User: The target is HicA from Planctomicrobium piriforme, the toxin of a toxin-antitoxin pair, and the binder is an antibody Fv.

Target sequence: MVYQYIKDPRENEFLVQIGRTNQGDFIQLIHQPSGKERHIVGTKGRNVHKWQRQMMLEILAELDADKA

Starting Fv: VH: QVQLQHSGGGLEQPGGSLRISCAASGFTFRYYAMSWVRQAPGKGLQWVSTILSDGDTTHYADSVRGRFTVSRDTSKNMVYLQMNSLRVEDTALYYCVKGLSLFIFWGQGTLVTVSS VL: DIQMTQSPATLSVSPGETVTLSCRASQSVSQFLAWYRHKAGQAPMILVSGASVRQSGAPARFSGSGYGTEFTLTITSLQSEDFAVYYCLQFNSFPRTFGQGTKVEVK

Folding the sequences together gives this model.
């Protein structure tokens, strides 16, 4: 099975921002056309790409729910 | 539908204190940072403060640091701005805003007037 | 802190004209730049995010461009509701900072 298959085309509409706070790094994901955002404070040394993907999927689900 | 309803505001003397509030609805409040932006009469927009979804990570404009405290109550979907040691230059229309980056959803604003 | 400087301060134009507003950052903000239209008595309206991405609900006559320190907003065929004050906002870092605004007024 190919490890890359058909992606949601809206995945290209996201902006990723990594910042620093006095409580650790944070990662923010922004869906630019809608302005929906998610962030996590303190990455906890976990796989950053996994957290970004999870937040993206949550935002996409919100977009779908808004259309329903 | 996102709604940000202001309460509080009013007239205070220099050196006084005031707390303004914002009730949020129409979105999952605990996921989102909340911000305050103000506009003094005849002036431009100025970002004031942001509180992240953890309720602990806060940021302030230099002009208000040490005097203003932003807080939130996730169980009540409320955001607060406690304003102490008020100055005349704090006179402004204060907006509650959803988010920390793209300020898309704004409340109607509440007027805070500081004068002797 | 990143200072955002807008120019011109005031622009006097007629309806139907095309205008370009400028915003300059004191240091790079990458693409983390948004544009707002602010009409008196209303909350600011976002027009563009990420320097060039038109927001849903923003009219097609608005377009943004730029990266780093130099940014522009172009408004083609000005409408009556476009006579307002325009702000840029950098969201690259805290503190968030707005430019001082450009007032677009009828000639």
């Amino acid at each position: 099975m190919v490890y890359q298959y058909i992606k949601d085309p809206r995945e290209n509409e996201f902006l990723v921002q990594i910042g620093r706070t006095n409580q650790g790094d944070f990662i923010q994901l922004i869906h630019q056309p809608s302005g929906k955002e998610r962030h996590i404070v303190g990455t906890k040394g976990r796989n950053v790409h996994k957290w970004q993907r999870q937040m993206m999927l949550e935002i996409l689900a919100e977009l779908d729910a808004d259309k329903a | 539908q996102v709604q940000l309803q202001h309460s509080g505001g009013g007239l205070e003397q220099p050196g006084g204190s005031l707390r303004i509030s914002c009730a949020a609805s129409g979105f999952t409040f605990r996921y989102y940072a909340m911000s305050w932006v103000r506009q003094a009469p005849g002036k431009g927009l100025q970002w004031v403060s942001t509180i992240l979804s953890d309720g602990d990570t806060t940021h302030y404009a230099d002009s208000v640091r040490g005097r203003f405290t932003v807080s939130r109550d996730t169980s009540k979907n409320m955001v607060y701005l406690q304003m102490n040691s008020l100055r005349v230059e704090d006179t402004a229309l204060y907006y509650c805003v959803k988010g920390l980056s793209l300020f898309i959803f704004w409340g109607q604003g509440t007027l805070v007037t500081v004068s002797s | 802190d990143i200072q955002m400087t807008q120019s011109p301060a005031t622009l006097s134009v007629s309806p139907g004209e095309t205008v370009t507003l400028s915003c300059r950052a004191s240091q790079s903000v990458s693409q983390f730049l948004a544009w707002y239209r602010h009409k008196a008595g209303q909350a600011p309206m976002i027009l563009v995010s990420g320097a060039s991405v038109r927001q849903s609900g923003a009219p097609a006559r608005f377009s943004g461009s730029g990266y780093g320190t130099e940014f522009t907003l172009t408004i083609t065929s000005l409408q009556s509701e476009d006579f307002a004050v325009y702000y840029c906002l950098q969201f690259n870092s805290f503190p968030r900072t707005f430019g001082q605004g450009t007032k677009v007024e009828v000639k």

Where on the target is the site?

Expert: It covers strands within L15 to V41, the loop around T21 and Q23, and helical residues including Q32, P33 and E62. Antibody numbering runs sequentially along each chain. All structures, and all verdicts on whether an edit helps binding, come from computation rather than measurement. Each variant is compared with the parent, the best design so far.

User: In CDR-H2, heavy-chain T57 rests against target T21 and hydrogen-bonds to Q23. What does T57L do?

Expert: It is predicted to be deleterious, so the parent stays. Leucine contacts target Q23 and V41 but gives up T21 and the hydrogen bond. This polar loop probably prefers a partner that can bond with it.

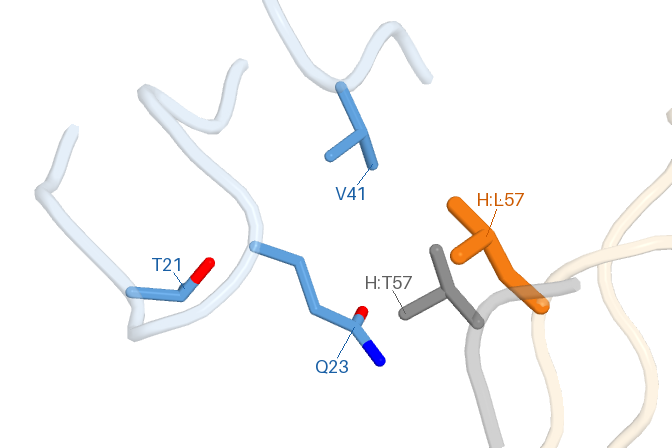
Heavy-chain T57L near target T21, Q23 and V41, with the old side chain gray, the new one orange and target residues blue. Only one of the repeated predictions is pictured each time, with dashes for its possible hydrogen bonds; some don't hold up in repeat predictions, and the text doesn't count them.

User: Heavy-chain S53, also in CDR-H2, hydrogen-bonds to target H39 through both backbone and side chain. How about S53K?

Expert: The edit is predicted to be neutral and is not kept. Lysine retains the backbone bond, lies against H39 and bonds to that residue's backbone, apparently an even trade.

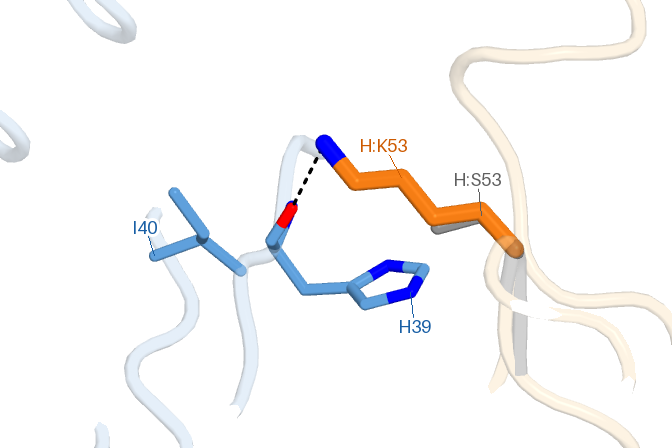
Heavy-chain S53K with target H39 and I40.

User: In CDR-H3, heavy-chain S101 hydrogen-bonds to target Q28. What happens with S101H?

Expert: This is predicted to be strongly deleterious and is dropped. The variant cannot be placed reliably on the target, so its contacts are unknown. A ring may be too bulky for the space serine occupies.

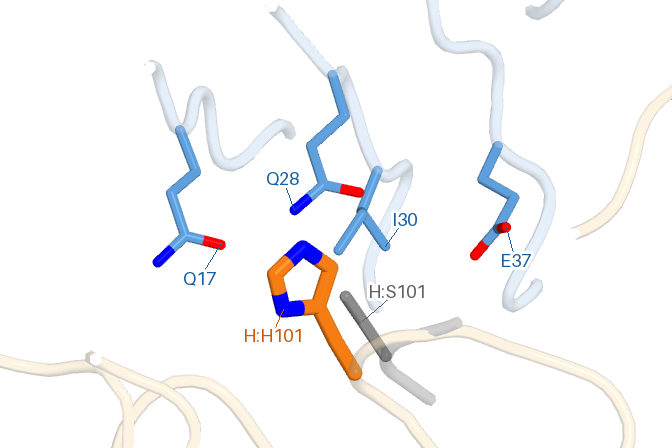
Heavy-chain S101H with target Q17, Q28, I30 and E37.

User: Suppose heavy-chain Y32N and S53K are combined with light-chain N92S. Y32, in CDR-H1, lies against target E37 and hydrogen-bonds to R38 and E62. S53 bonds to H39, and the backbone of N92, in CDR-L3, bonds to Q17.

Expert: Together they are predicted to be beneficial, and this variant becomes the parent. Heavy-chain N32 only grazes target E37, R38 and H39, K53 engages H39 as it did alone, and light-chain S92 keeps the backbone bond to Q17. The contacts do not explain the gain, and this variant cannot assign it to one edit.

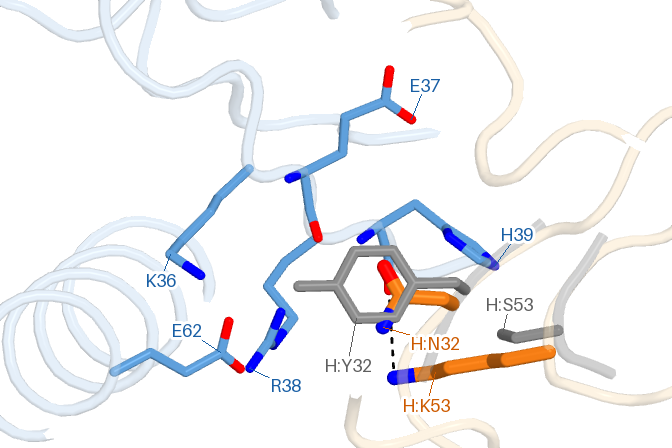
Heavy-chain Y32N and S53K with target K36, E37, R38, H39 and E62.

User: Heavy-chain D56 in CDR-H2 just brushes target Q23. Does D56L matter?

Expert: It is predicted to be neutral, leaving the parent unchanged. Leucine is equally remote from Q23, which may be why replacing a charge with a hydrophobic group has so little effect.

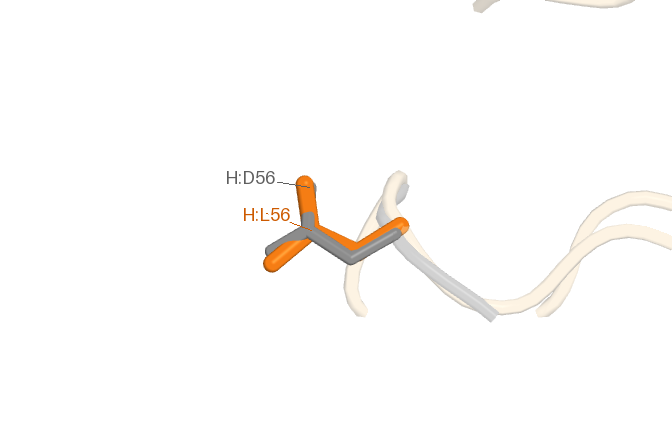
Heavy-chain D56L, with no target residue close enough to be drawn.

User: Heavy-chain A33 in CDR-H1 makes faint contact with target H39. What about A33F?

Expert: Phenylalanine is predicted to be strongly deleterious and is discarded. No dependable binding arrangement emerges. Faint contact need not mean spare room, and the ring may crowd H39 or the neighboring antibody loops.

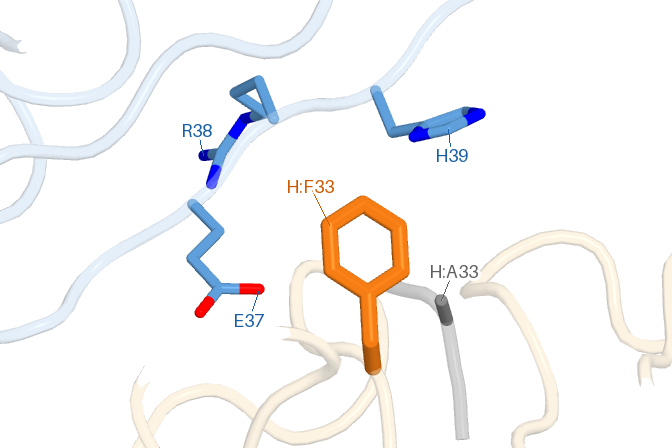
Heavy-chain A33F with target E37, R38 and H39.

User: Heavy-chain L52 in CDR-H2 sits against target H39. How does L52R fare?

Expert: It is predicted to be strongly deleterious, so leucine stays. Arginine still contacts H39, and heavy-chain L100 now does too, but L100 loses target F26 and heavy-chain T57 loses T21. A long, charged side chain probably disturbs the fit around these aromatic target residues.

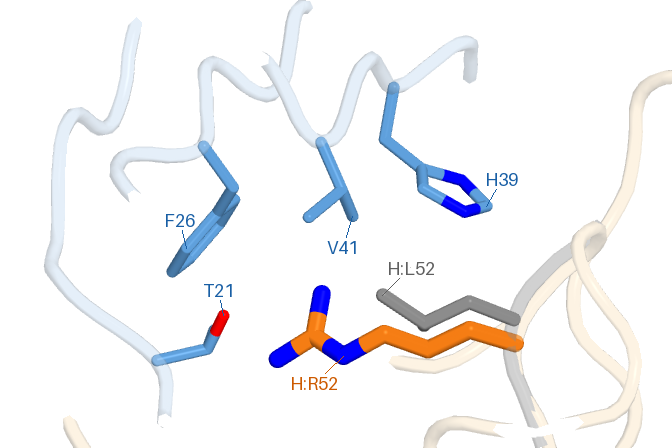
Heavy-chain L52R with target T21, F26, H39 and V41.

User: Heavy-chain L100 in CDR-H3 nestles against target F26 and Q28, and its backbone bonds to E37. And L100M?

Expert: Methionine is predicted to be neutral and is not adopted. It preserves those contacts and also reaches H39. A flexible hydrophobic chain seems to fill this spot about as well as leucine.

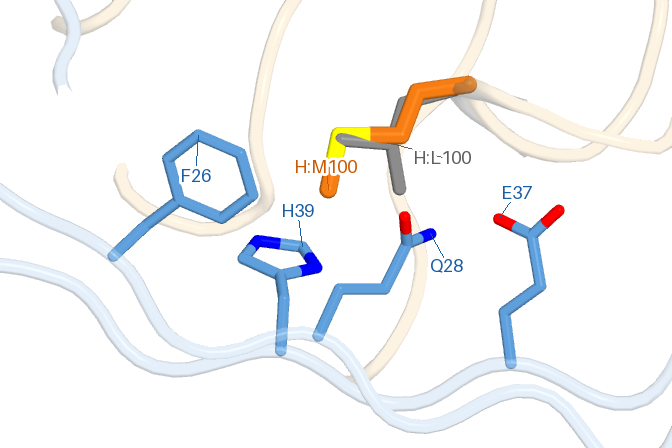
Heavy-chain L100M with target F26, Q28, E37 and H39.

User: Further along CDR-H3, heavy-chain I104 leans on target G35. What comes of I104G?

Expert: The edit is predicted to be beneficial and joins the parent. Glycine makes no lasting target contact, but heavy-chain L100 gains one with H39. Removing bulk or adding flexibility may let the loop settle more favorably.

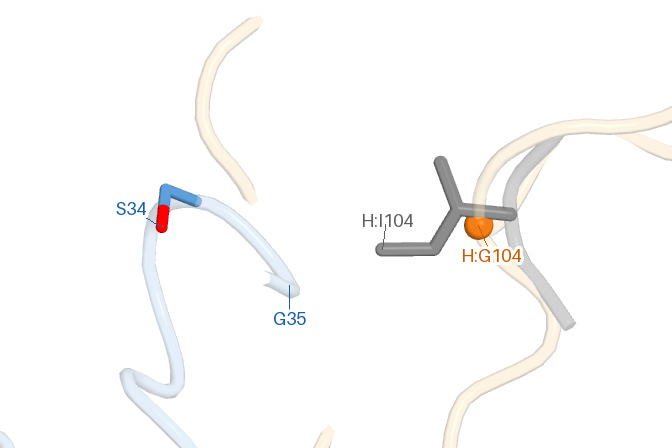
Heavy-chain I104G with target S34 and G35.

User: Heavy-chain L100 now contacts target F26, Q28 and H39, with its backbone bonded to E37. What does L100I do?

Expert: Isoleucine is predicted to be deleterious, and the parent stands. Q28 and the backbone bond remain, but both F26 and H39 are lost. Isoleucine branches next to the backbone, which probably keeps it from reaching the rings as leucine and methionine can.

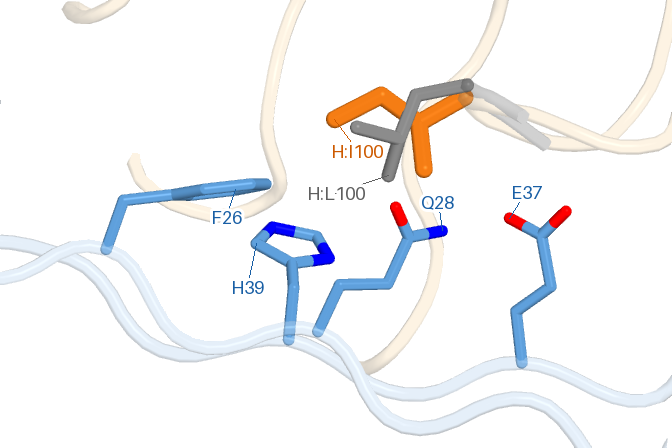
Heavy-chain L100I with target F26, Q28, E37 and H39.

User: In CDR-L2, light-chain Q55 hydrogen-bonds to the backbone of target Q32. How about Q55A?

Expert: That is predicted to be neutral and is not carried forward. Alanine loses the bond and only skims target P33, while heavy-chain K98 ends up near the similarly charged target K36. The bond appears dispensable, perhaps because other light-chain residues also hold Q32.

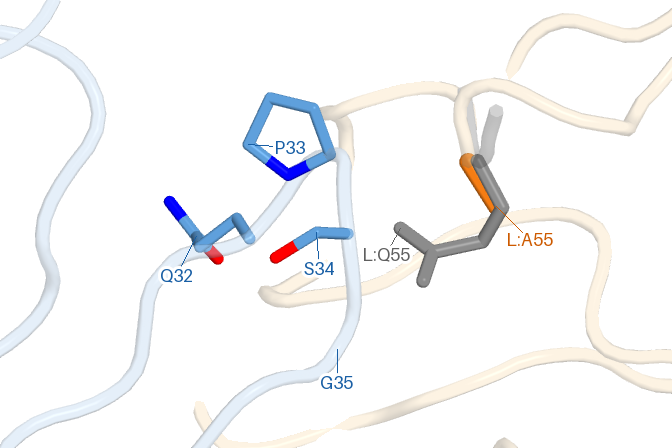
Light-chain Q55A with target Q32, P33, S34 and G35.

User: Consider heavy-chain K53M with light-chain S56G and S92T. K53 lies against target H39 and bonds to it through backbone and side chain. S56, in CDR-L2, bonds both ways to the backbone of P33, and S92 now only grazes Q17.

Expert: The combination is predicted to be deleterious, so none is kept. Heavy-chain M53 and light-chain G56 retain their backbone bonds but lose the side-chain ones, and M53 still lies against H39. Light-chain T92 stays marginal, and light-chain S49 loses its bond to the target Q32 backbone. The lost hydrogen bonds are a plausible cause, though no single edit can be blamed.

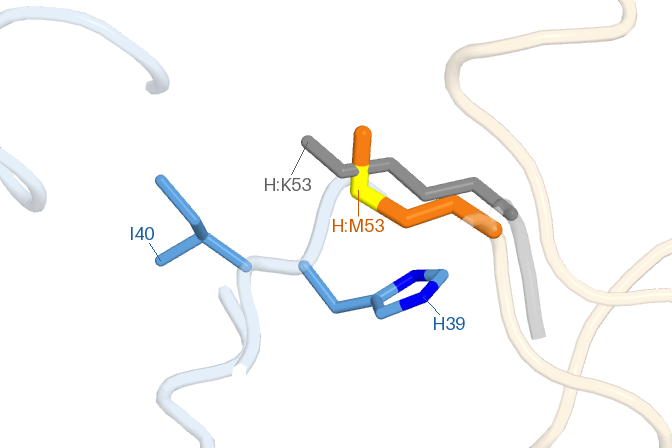
Heavy-chain K53M with target H39 and I40.

User: Back at heavy-chain A33, with its light touch on target H39, what does A33N give?

Expert: It is predicted to be strongly deleterious and is set aside, with no trustworthy placement on the target. Since a modest polar group and a large aromatic one both fare badly, the position probably has room for little beyond alanine.

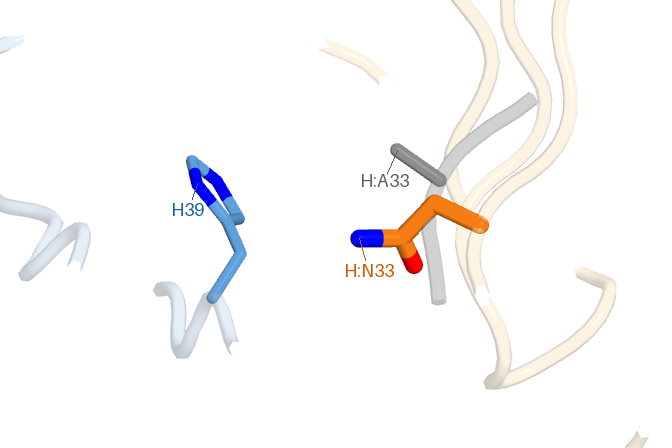
Heavy-chain A33N with target H39.

User: In this parent, heavy-chain S101 hydrogen-bonds to target Q17 and Q28, and through its backbone to E37. What about S101G?

Expert: Glycine is predicted to be strongly deleterious, so serine remains. G101 has no stable target contact. Heavy-chain L102 picks up target G35 but loses its backbone bond to E37, and light-chain S49 loses its bond to the Q32 backbone. Taken with histidine, this suggests that a small hydroxyl side chain both fits here and anchors the loop.

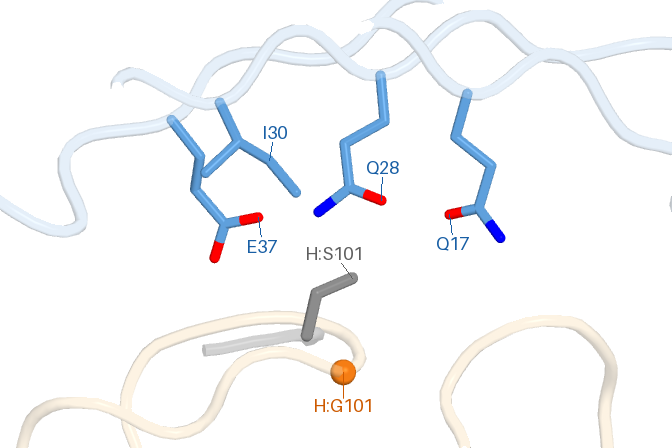
Heavy-chain S101G with target Q17, Q28, I30 and E37.

User: Heavy-chain T57 by now makes only slight contact with target Q23. What does T57Q do?

Expert: It is predicted to be beneficial, giving a new parent. Glutamine lies along target Q23 and hydrogen-bonds to T21 and the G24 backbone. Heavy-chain D56 gains contact with V41, the heavy-chain T58 backbone bonds to Q23, and light-chain F94 meets T21. In exchange, heavy-chain K53 loses its bond to the H39 backbone and light-chain F91 loses L15. Glutamine likely suits this loop by combining reach with the polar tip that leucine lacks.

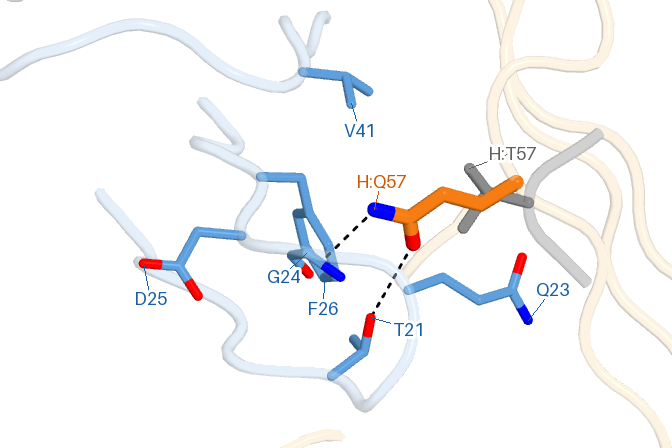
Heavy-chain T57Q with target T21, Q23, G24, D25, F26 and V41.

User: Heavy-chain N32 only grazes target E37, R38 and H39. What happens on restoring tyrosine with N32Y?

Expert: The reversal is predicted to be deleterious, and asparagine stays. Tyrosine recovers its contact with E37 and its bonds to R38 and E62, and heavy-chain L102 gains G35, but heavy-chain L52 loses target F26. The larger residue may shift the fit at a cost that outweighs its bonds. This suggests Y32N contributed to the earlier combined gain, although the background has since changed.

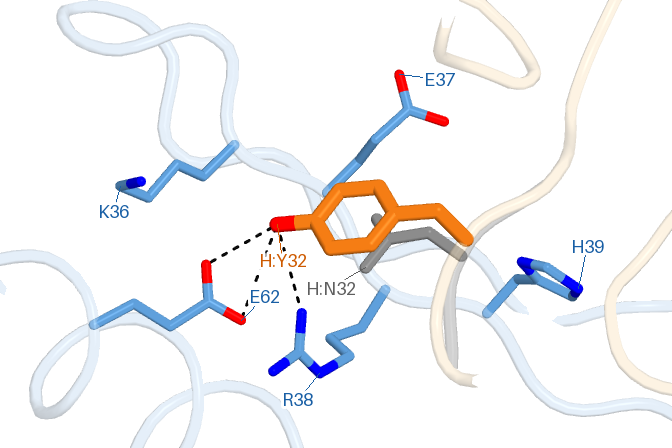
Heavy-chain N32Y with target K36, E37, R38, H39 and E62.

User: Light-chain V53 in CDR-L2 rests on target Q32 and P33. How does V53I compare?

Expert: It is predicted to be neutral, so the parent is retained. Isoleucine touches the same residues, and its extra carbon seems to add little.

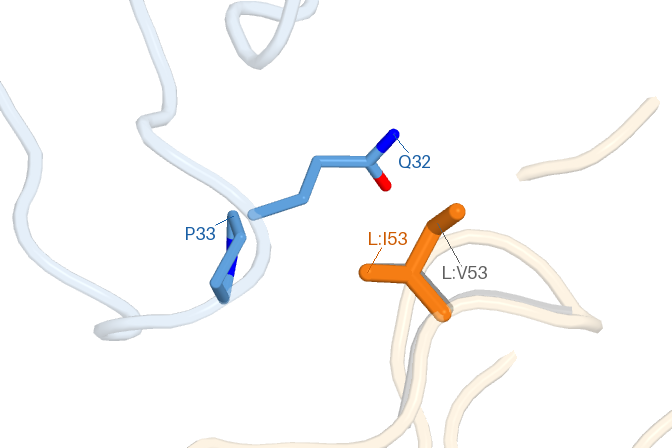
Light-chain V53I with target Q32 and P33.

User: Which design comes out best overall?

Expert: The one carrying heavy-chain Y32N, S53K, T57Q and I104G with light-chain N92S. It is predicted to be far better than the start, with a confidently modelled interface.

Final Fv: VH: QVQLQHSGGGLEQPGGSLRISCAASGFTFRYNAMSWVRQAPGKGLQWVSTILKDGDQTHYADSVRGRFTVSRDTSKNMVYLQMNSLRVEDTALYYCVKGLSLFGFWGQGTLVTVSS VL: DIQMTQSPATLSVSPGETVTLSCRASQSVSQFLAWYRHKAGQAPMILVSGASVRQSGAPARFSGSGYGTEFTLTITSLQSEDFAVYYCLQFSSFPRTFGQGTKVEVK

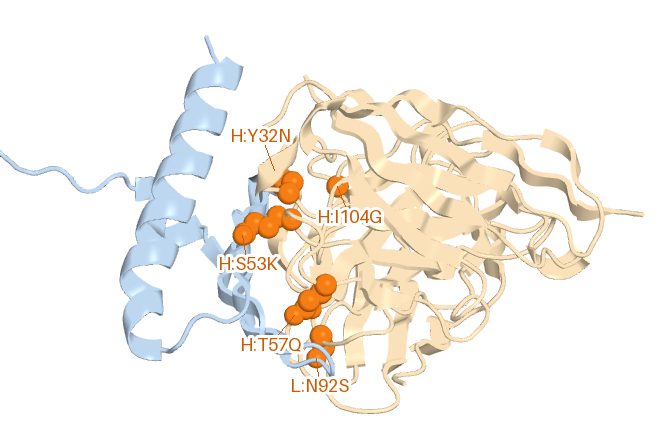
The final complex, with the target pale blue, the binder pale orange and side chains that differ from the start as orange spheres.

User: So what does this target want from a binder?

Expert: The predictions favor a closely fitted CDR-H3, with heavy-chain residues 100 to 102 bonding through their backbones to target E37. Heavy-chain 101 does best as serine, bonded to target Q17 and Q28. Target F26 and H39 suit hydrophobic partners: leucine at heavy-chain 52, and leucine or methionine at 100. The target loop from T21 to G24 favors a long polar side chain, glutamine, at heavy-chain 57.

Smaller residues are favored nearby, with asparagine at heavy-chain 32, alanine at 33 and glycine at 104. Heavy-chain 53 accepts serine or lysine against target H39. CDR-L2 holds target Q32 and P33, tolerating isoleucine at light-chain 53 or alanine at 55, while light-chain Q31, F32, F91 and F94 contact target L15, Q17, T21 and F26 but were never varied.

On the heavy chain, the predictions argue against enlarging A33, replacing S101 with glycine or a ring, and placing arginine at 52, isoleucine at 100 or leucine at 57. They also argue against tyrosine at 32, whose extra hydrogen bonds do not make a better design.